# Shaping a minibinder against a Bradyrhizobium ligase-family protein

The starting design is a 63-residue minibinder that sits against an ATP-dependent DNA ligase family profile domain-containing protein from an unclassified Bradyrhizobium. All structures here are predictions, and every binding outcome is computed from them rather than measured.

Target sequence: MMVMQENDRVRLITKGGLDWSKRFPWIVESALKLRQQQFILDGEAVVLGVDGMSDFDALHSREHDQEAQFFAFDMLAGGGDDFRRLPLLLRKQNLAALLARGADGIHAHRSNKARSAPICFATPA

Starting design: NPIPTIDDVEEMRRRRLKRLYRAYRRDPGDPELLRRLREFWESSGDDFKDFDDFMAYLEREFG

The predicted pose of the binder on its target:
Amino acid sequence: MMVMQENDRVRLITKGGLDWSKRFPWIVESALKLRQQQFILDGEAVVLGVDGMSDFDALHSREHDQEAQFFAFDMLAGGGDDFRRLPLLLRKQNLAALLARGADGIHAHRSNKARSAPICFATPA
Amino acid sequence: NPIPTIDDVEEMRRRRLKRLYRAYRRDPGDPELLRRLREFWESSGDDFKDFDDFMAYLEREFG
Repeated sequence: MMVMQENDRVRLITKGGLDWSKRFPWIVESALKLRQQQFILDGEAVVLGVDGMSDFDALHSREHDQEAQFFAFDMLAGGGDDFRRLPLLLRKQNLAALLARGADGIHAHRSNKARSAPICFATPA
Repeated sequence: NPIPTIDDVEEMRRRRLKRLYRAYRRDPGDPELLRRLREFWESSGDDFKDFDDFMAYLEREFG
């Protein structure tokens, strides 16, 4: 899922082109609290169980959508700049800088995996 | 390729929904097309009373 922000507009877009911005209000609110107003993040929506682990049943039930958080593993754009041609290390450094002061509903993913091409926006090479 | 905007994404989503609806009209017996249309309806929040209201909207918009 991608988190896109342009000033006061936030959109949560799936690879299938669904818009989850109304589904995950905590992710939207958290994005608006970040110090940059222009970015595109790639990551996943997660509901944490009582053990602090991902609870896939809670996410699929849709009974806990207000508790969903975003775990970002890549940054595709920031500050009006396109990061897609940068090495993964530099994209993750920019992501860490964006999230350094944090919002409670958006976190850096611990994975080193990059999945940088959103279906909606990239032409495959 | 410029980085996409929110407006570019919304236009692409509208075009995908139009193509999906027109494919459904040509093959309404395909359960996968109906399943994908239900996913779009579920993503709209409370904009539509039910799925039939959403489908009536698509017929007015893309029919």

The binder's N-terminal loop lies against target I40, A77, D82, R84 and F121. Helix 1 crosses the strands bearing target M4, E6, R9, R11 and I13. Helix 2 and the loop after it meet target L18, W20, K22 and R62. Each round makes one binder mutation and compares it with the best design so far.

## Helix 2 and the N-terminal region

Round 1 is E42F, in helix 2, where the glutamate packs against target R62 and forms a salt bridge with it. With this mutation, the predicted verdict for binding is improvement, and F42 is carried forward. The ring touches target W20, R23 and R62. Aromatic faces pack well against tryptophan and arginine, which probably outweighs the lost charge pair.

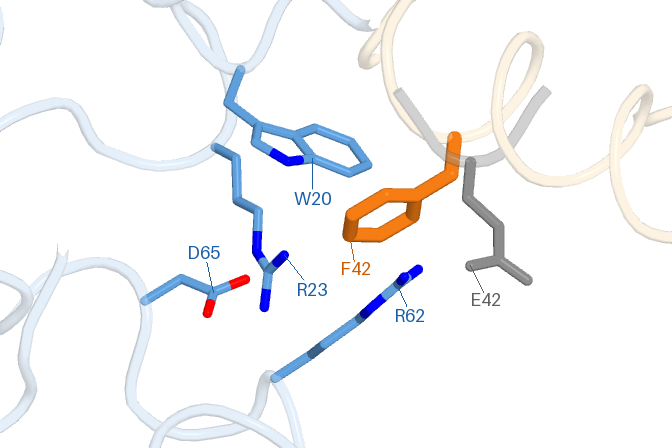
E42F beside target W20, R23, R62 and D65, with the old side chain gray, the new one orange and target residues blue. Each close-up shows one of several predicted models, with close polar atoms joined by dashes; some don't hold up in repeat predictions, and the text doesn't count them.

Round 2 is I6N. This helix 1 isoleucine packs against target M4, E6, R9 and R11, and its backbone hydrogen-bonds to E6. The modelled complex seems far more loosely bound, so I6 stays. No reliable placement emerges, perhaps because a polar amide cannot substitute for nonpolar packing here.

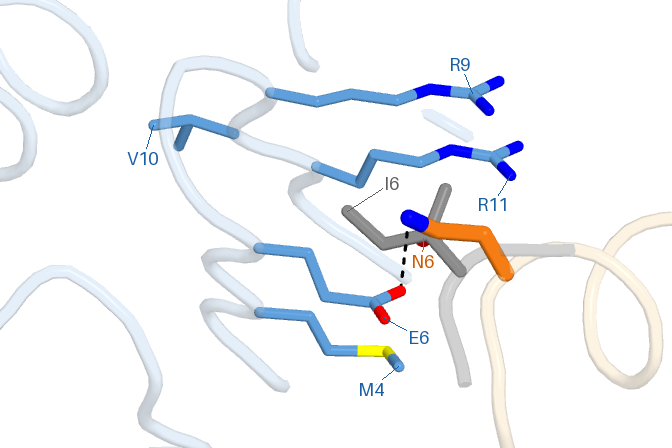
I6N with target M4, E6, R9, V10 and R11.

Round 3, T5M, changes a loop threonine that only grazes target M4 and E6. The prediction is that it hurts binding badly, and T5 stays. The methionine reaches target I40, L76, R84 and F121, but the binder shifts: its N1 loses a hydrogen bond to target R84, and its I3 leaves target A77 and D82. The new contacts apparently cost a better arrangement.

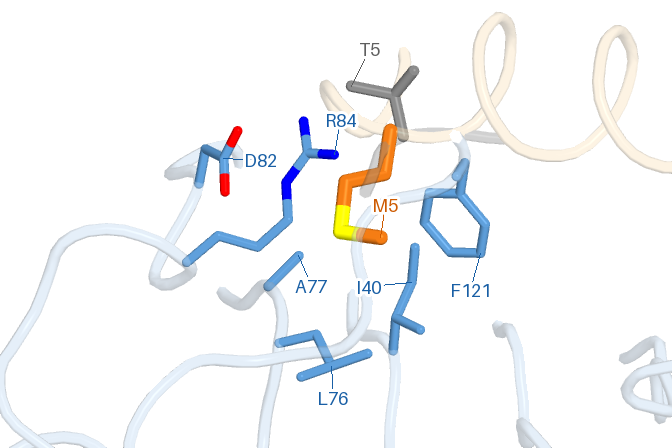
T5M with target I40, L76, A77, D82, R84 and F121, the old binder laid onto the new pose.

Round 4 tries I6L on the isoleucine lying against target M4, E6, R9 and R11. The computed verdict is essentially no change, and I6 is retained. Leucine keeps those contacts and the backbone hydrogen bond, suggesting that a similarly sized aliphatic group can serve.

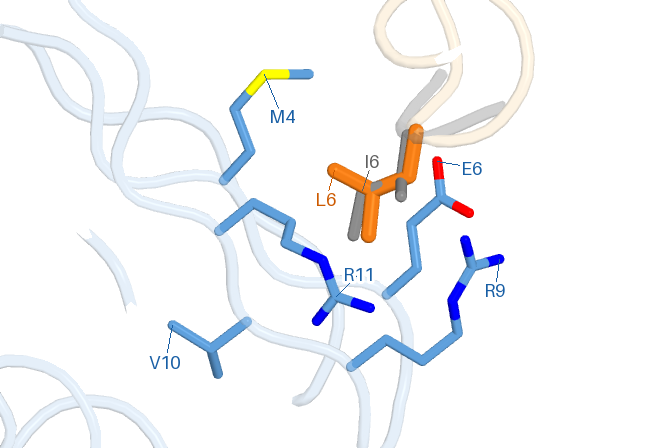
I6L with target M4, E6, R9, V10 and R11.

## The helices and the loop after helix 2

Round 5, E39G, removes a helix 2 side chain that packs against target L18. The predicted complex seems much more loosely bound, so E39 stays. Glycine hardly reaches L18, and its flexibility may also destabilize the helix.

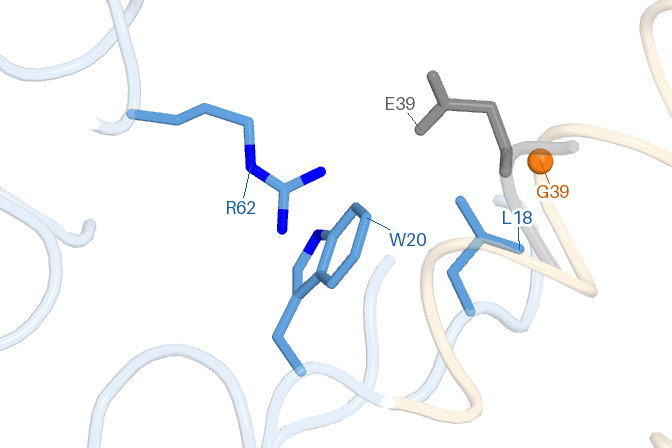
E39G with target L18, W20 and R62.

Round 6 is M12E, at a helix 1 methionine touching target F121. It seems to help binding in the model, and E12 joins F42 in the best design so far. Glutamate touches the same F121, so the contacts leave the gain unexplained.

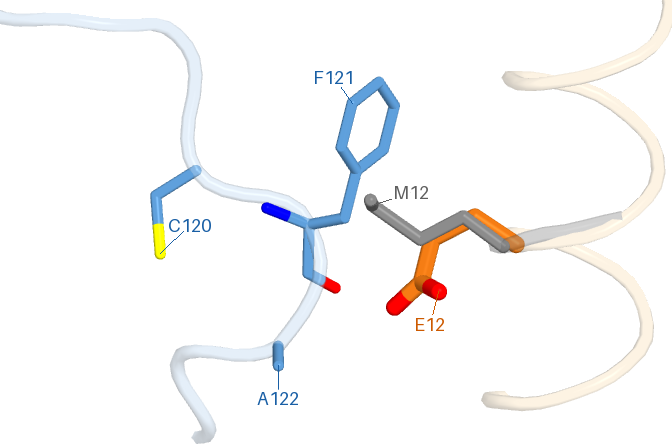
M12E with target C120, F121 and A122.

Round 7, G45K, replaces a loop glycine that brushes target K22. The predicted verdict is severe impairment, and G45 stays. Lysine finds no consistent partner, while binder S44 loses its hydrogen bond to target K22 and binder F42 leaves target R23. The turn may need glycine's flexibility, or the added positive charge may be unwelcome near K22.

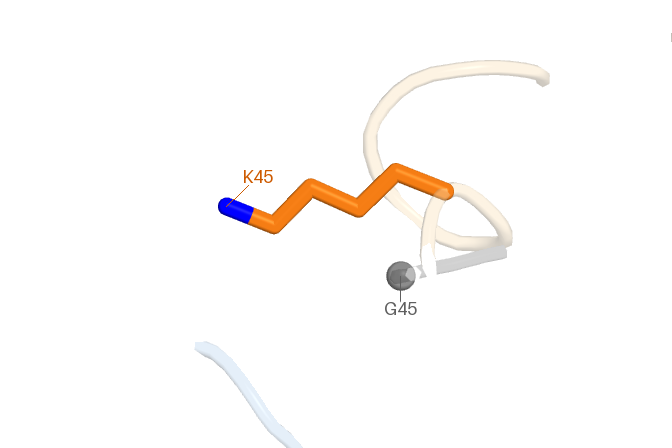
G45K, with the old binder laid onto the new pose and no target residue close enough to draw.

Round 8 is F40V, where the helix 2 ring rests on target L18. The modelled complex seems more loosely bound, so F40 stays. Valine scarcely reaches L18, and binder F42 and S43 both lose target W20. The larger ring probably helps seat this whole stretch.

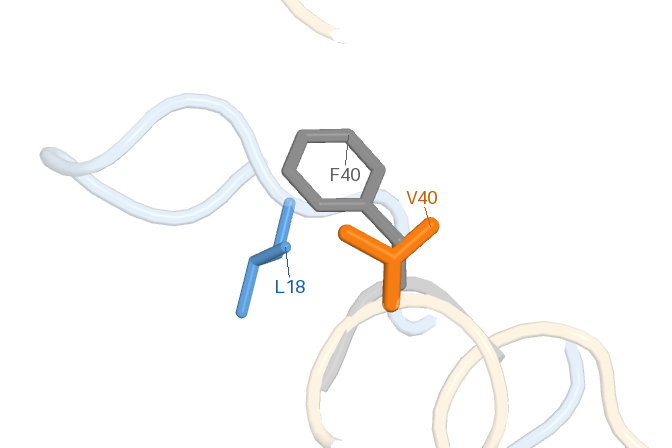
F40V with target L18.

Round 9, S44N, alters the end of helix 2, where serine makes a backbone hydrogen bond with target K22. It is predicted to hurt binding, and S44 stays. The bond survives, so the contacts offer no clear reason.

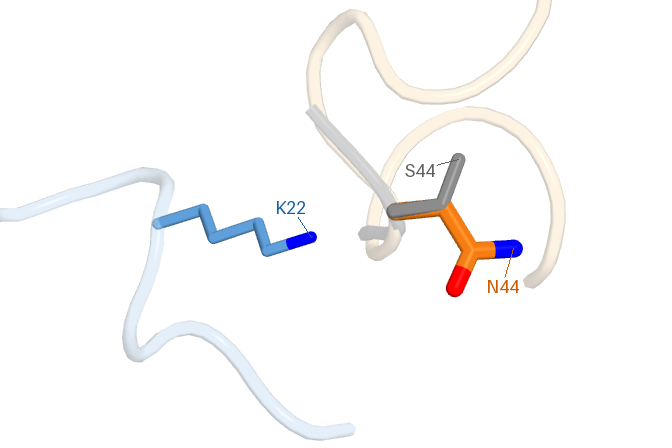
S44N with target K22.

Round 10 is E39K. In the best design so far, this glutamate touches target L18 and also forms a salt bridge with target R62. The computed verdict is impairment, and E39 stays. Lysine keeps the L18 contact but cannot pair with arginine. Retaining that packing may be why it costs less than glycine did.

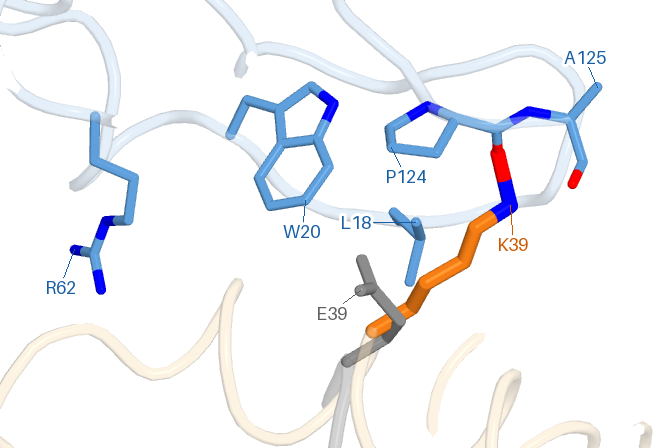
E39K with target L18, W20, R62, P124 and A125.

## The strand face and the loop around target W20

Round 11, I6Y, puts a ring where isoleucine meets target M4, E6, R9 and R11. The predicted complex seems far more loosely bound, and I6 stays. The binder cannot be placed with confidence. Together with asparagine and leucine, tyrosine suggests a site that wants a nonpolar side chain of moderate size.

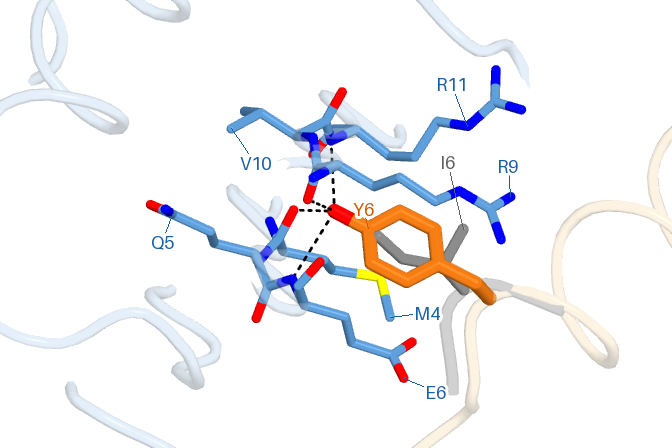
I6Y with target M4, Q5, E6, R9, V10 and R11.

Round 12 tries S44D at the serine whose backbone bonds to target K22. The model suggests it hurts binding, so S44 stays. Despite its opposite charge, aspartate makes only glancing contact with K22. Binder E39 also loses its salt bridge to target R62, and binder F42 leaves target R23, hinting at a disturbed local fit.

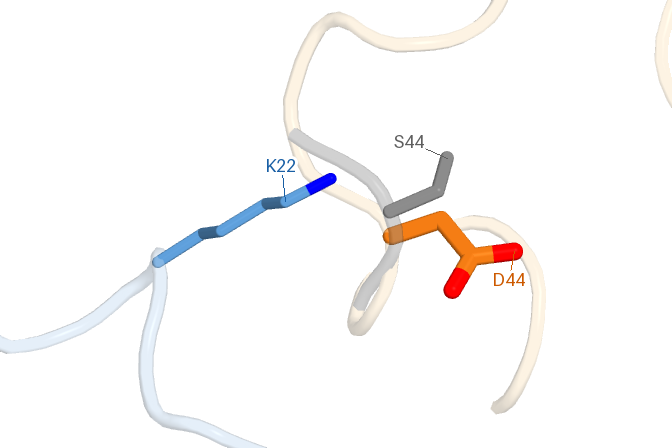
S44D with target K22.

Round 13, E12H, replaces the glutamate touching target F121. The predicted verdict is impairment, and E12 stays. Histidine holds no lasting target contact, which may contribute, although contact alone cannot explain why glutamate also beats methionine.

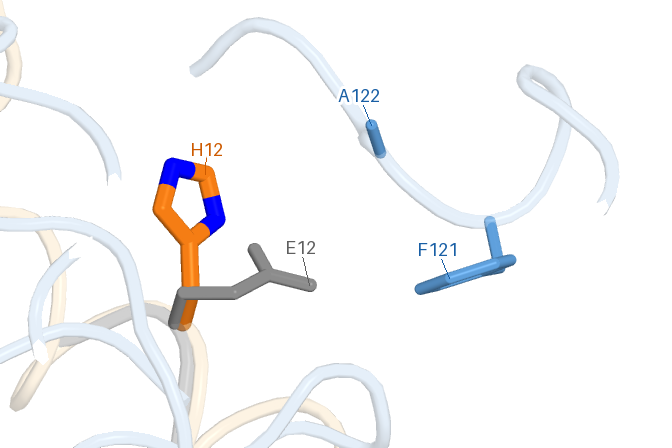
E12H with target F121 and A122.

Round 14 is F42Q, exchanging the ring that packs against target W20, R23 and R62. The modelled complex seems more loosely bound, so F42 stays. Only a backbone hydrogen bond with R62 takes the place of that packing, and binder E39 loses its salt bridge. Phenylalanine has now outranked both glutamate and glutamine, supporting the case for a broad aromatic surface.

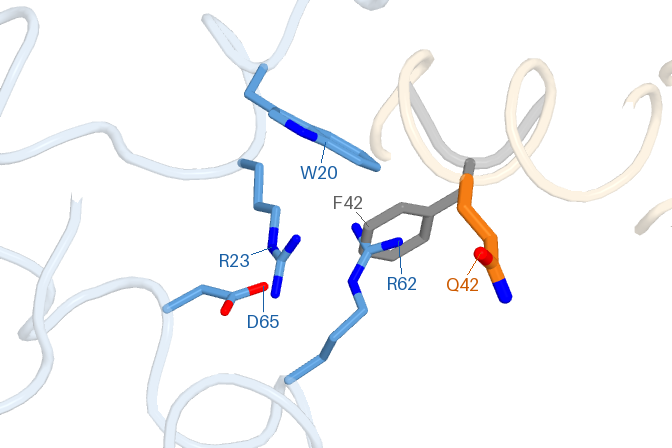
F42Q with target W20, R23, R62 and D65.

## Target R11, K22 and their surroundings

Round 15, E10D, shortens the helix 1 acid that forms a salt bridge with target R11. It is predicted to help binding, and D10 is carried forward. The bridge persists, binder I6 gains target Q5, and binder R13 gains target L18. The shorter side chain may draw the helix closer, even though binder R13 now approaches the like-charged target R11.

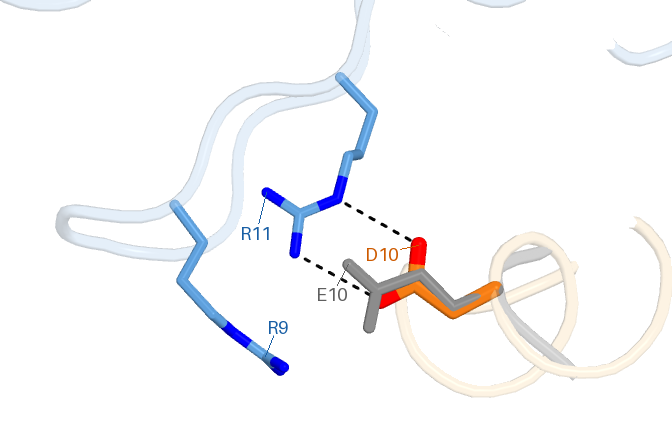
E10D with target R9 and R11.

Round 16 is S44R, again at the serine bonded through its backbone to target K22. The computed verdict is impairment, and S44 stays. The bond remains, but binder F42 loses target R23. Neutral, negative and positive replacements have all fared worse, so serine's small size may matter more than charge.

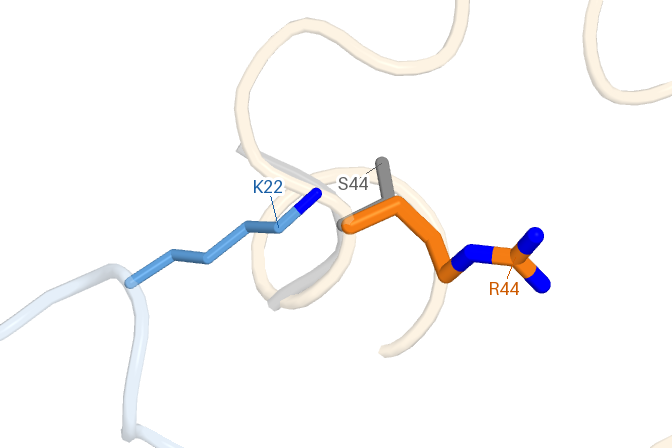
S44R with target K22.

Round 17, D47N, neutralizes a loop aspartate that forms a salt bridge with target K22. The predicted complex seems more loosely bound, so D47 stays. Asparagine still hydrogen-bonds to K22. Because the two side chains are so similar in shape, the missing charge is the likely cause.

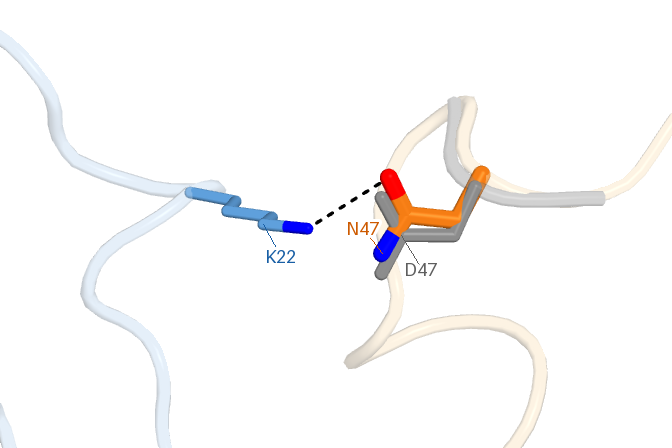
D47N with target K22.

Round 18 is T5I, at the threonine that lightly touches target M4 and E6. In the prediction it hurts binding greatly, and T5 stays. No trustworthy binding arrangement emerges. Both hydrophobic replacements fare badly here, perhaps because threonine's hydroxyl caps the start of helix 1 and helps position the loop before it.

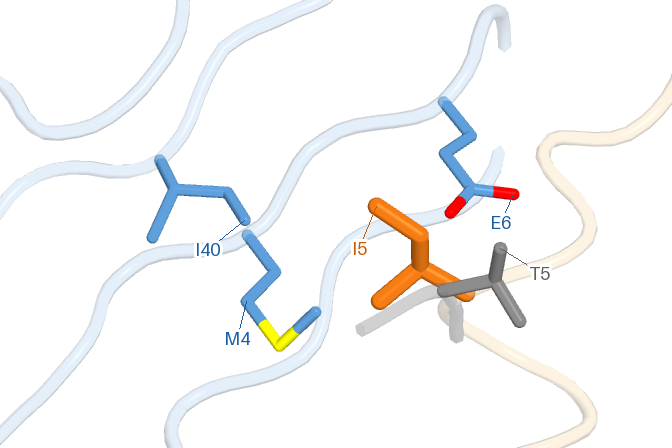
T5I with target M4, E6 and I40, the variant laid onto the earlier design's pose.

## What this target wants from a binder

The best design overall combines E42F, M12E and E10D. Its modelled interface is confident, and its predicted binding is far better than that of the starting design.

Final design: NPIPTIDDVDEERRRRLKRLYRAYRRDPGDPELLRRLREFWFSSGDDFKDFDDFMAYLEREFG

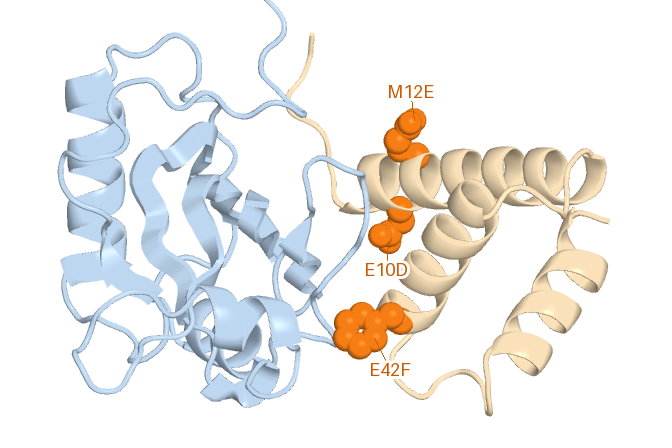
The final complex, with the target pale blue, the binder pale orange and the side chains that differ from the start as orange spheres.

On the target's strands, the predictions favor isoleucine or leucine at binder position 6, against target M4, E6, R9 and R11. They also favor an acid at binder position 10 for target R11, with aspartate ahead of glutamate. Glutamate is preferred at binder position 12, for reasons the contacts do not reveal.

Along helix 2, they favor phenylalanine at position 40 against target L18, and another at position 42 against target W20, R23 and R62. Binder E39 adds packing on target L18, and binder D47 supplies a negative partner for target K22.

The predictions argue against polar or bulky residues at binder position 6, trimming positions 39 or 40, and giving up the negative charge at 39 or 47. They also favor keeping the binder's small T5, S44 and G45, where every larger replacement tried is predicted to weaken binding.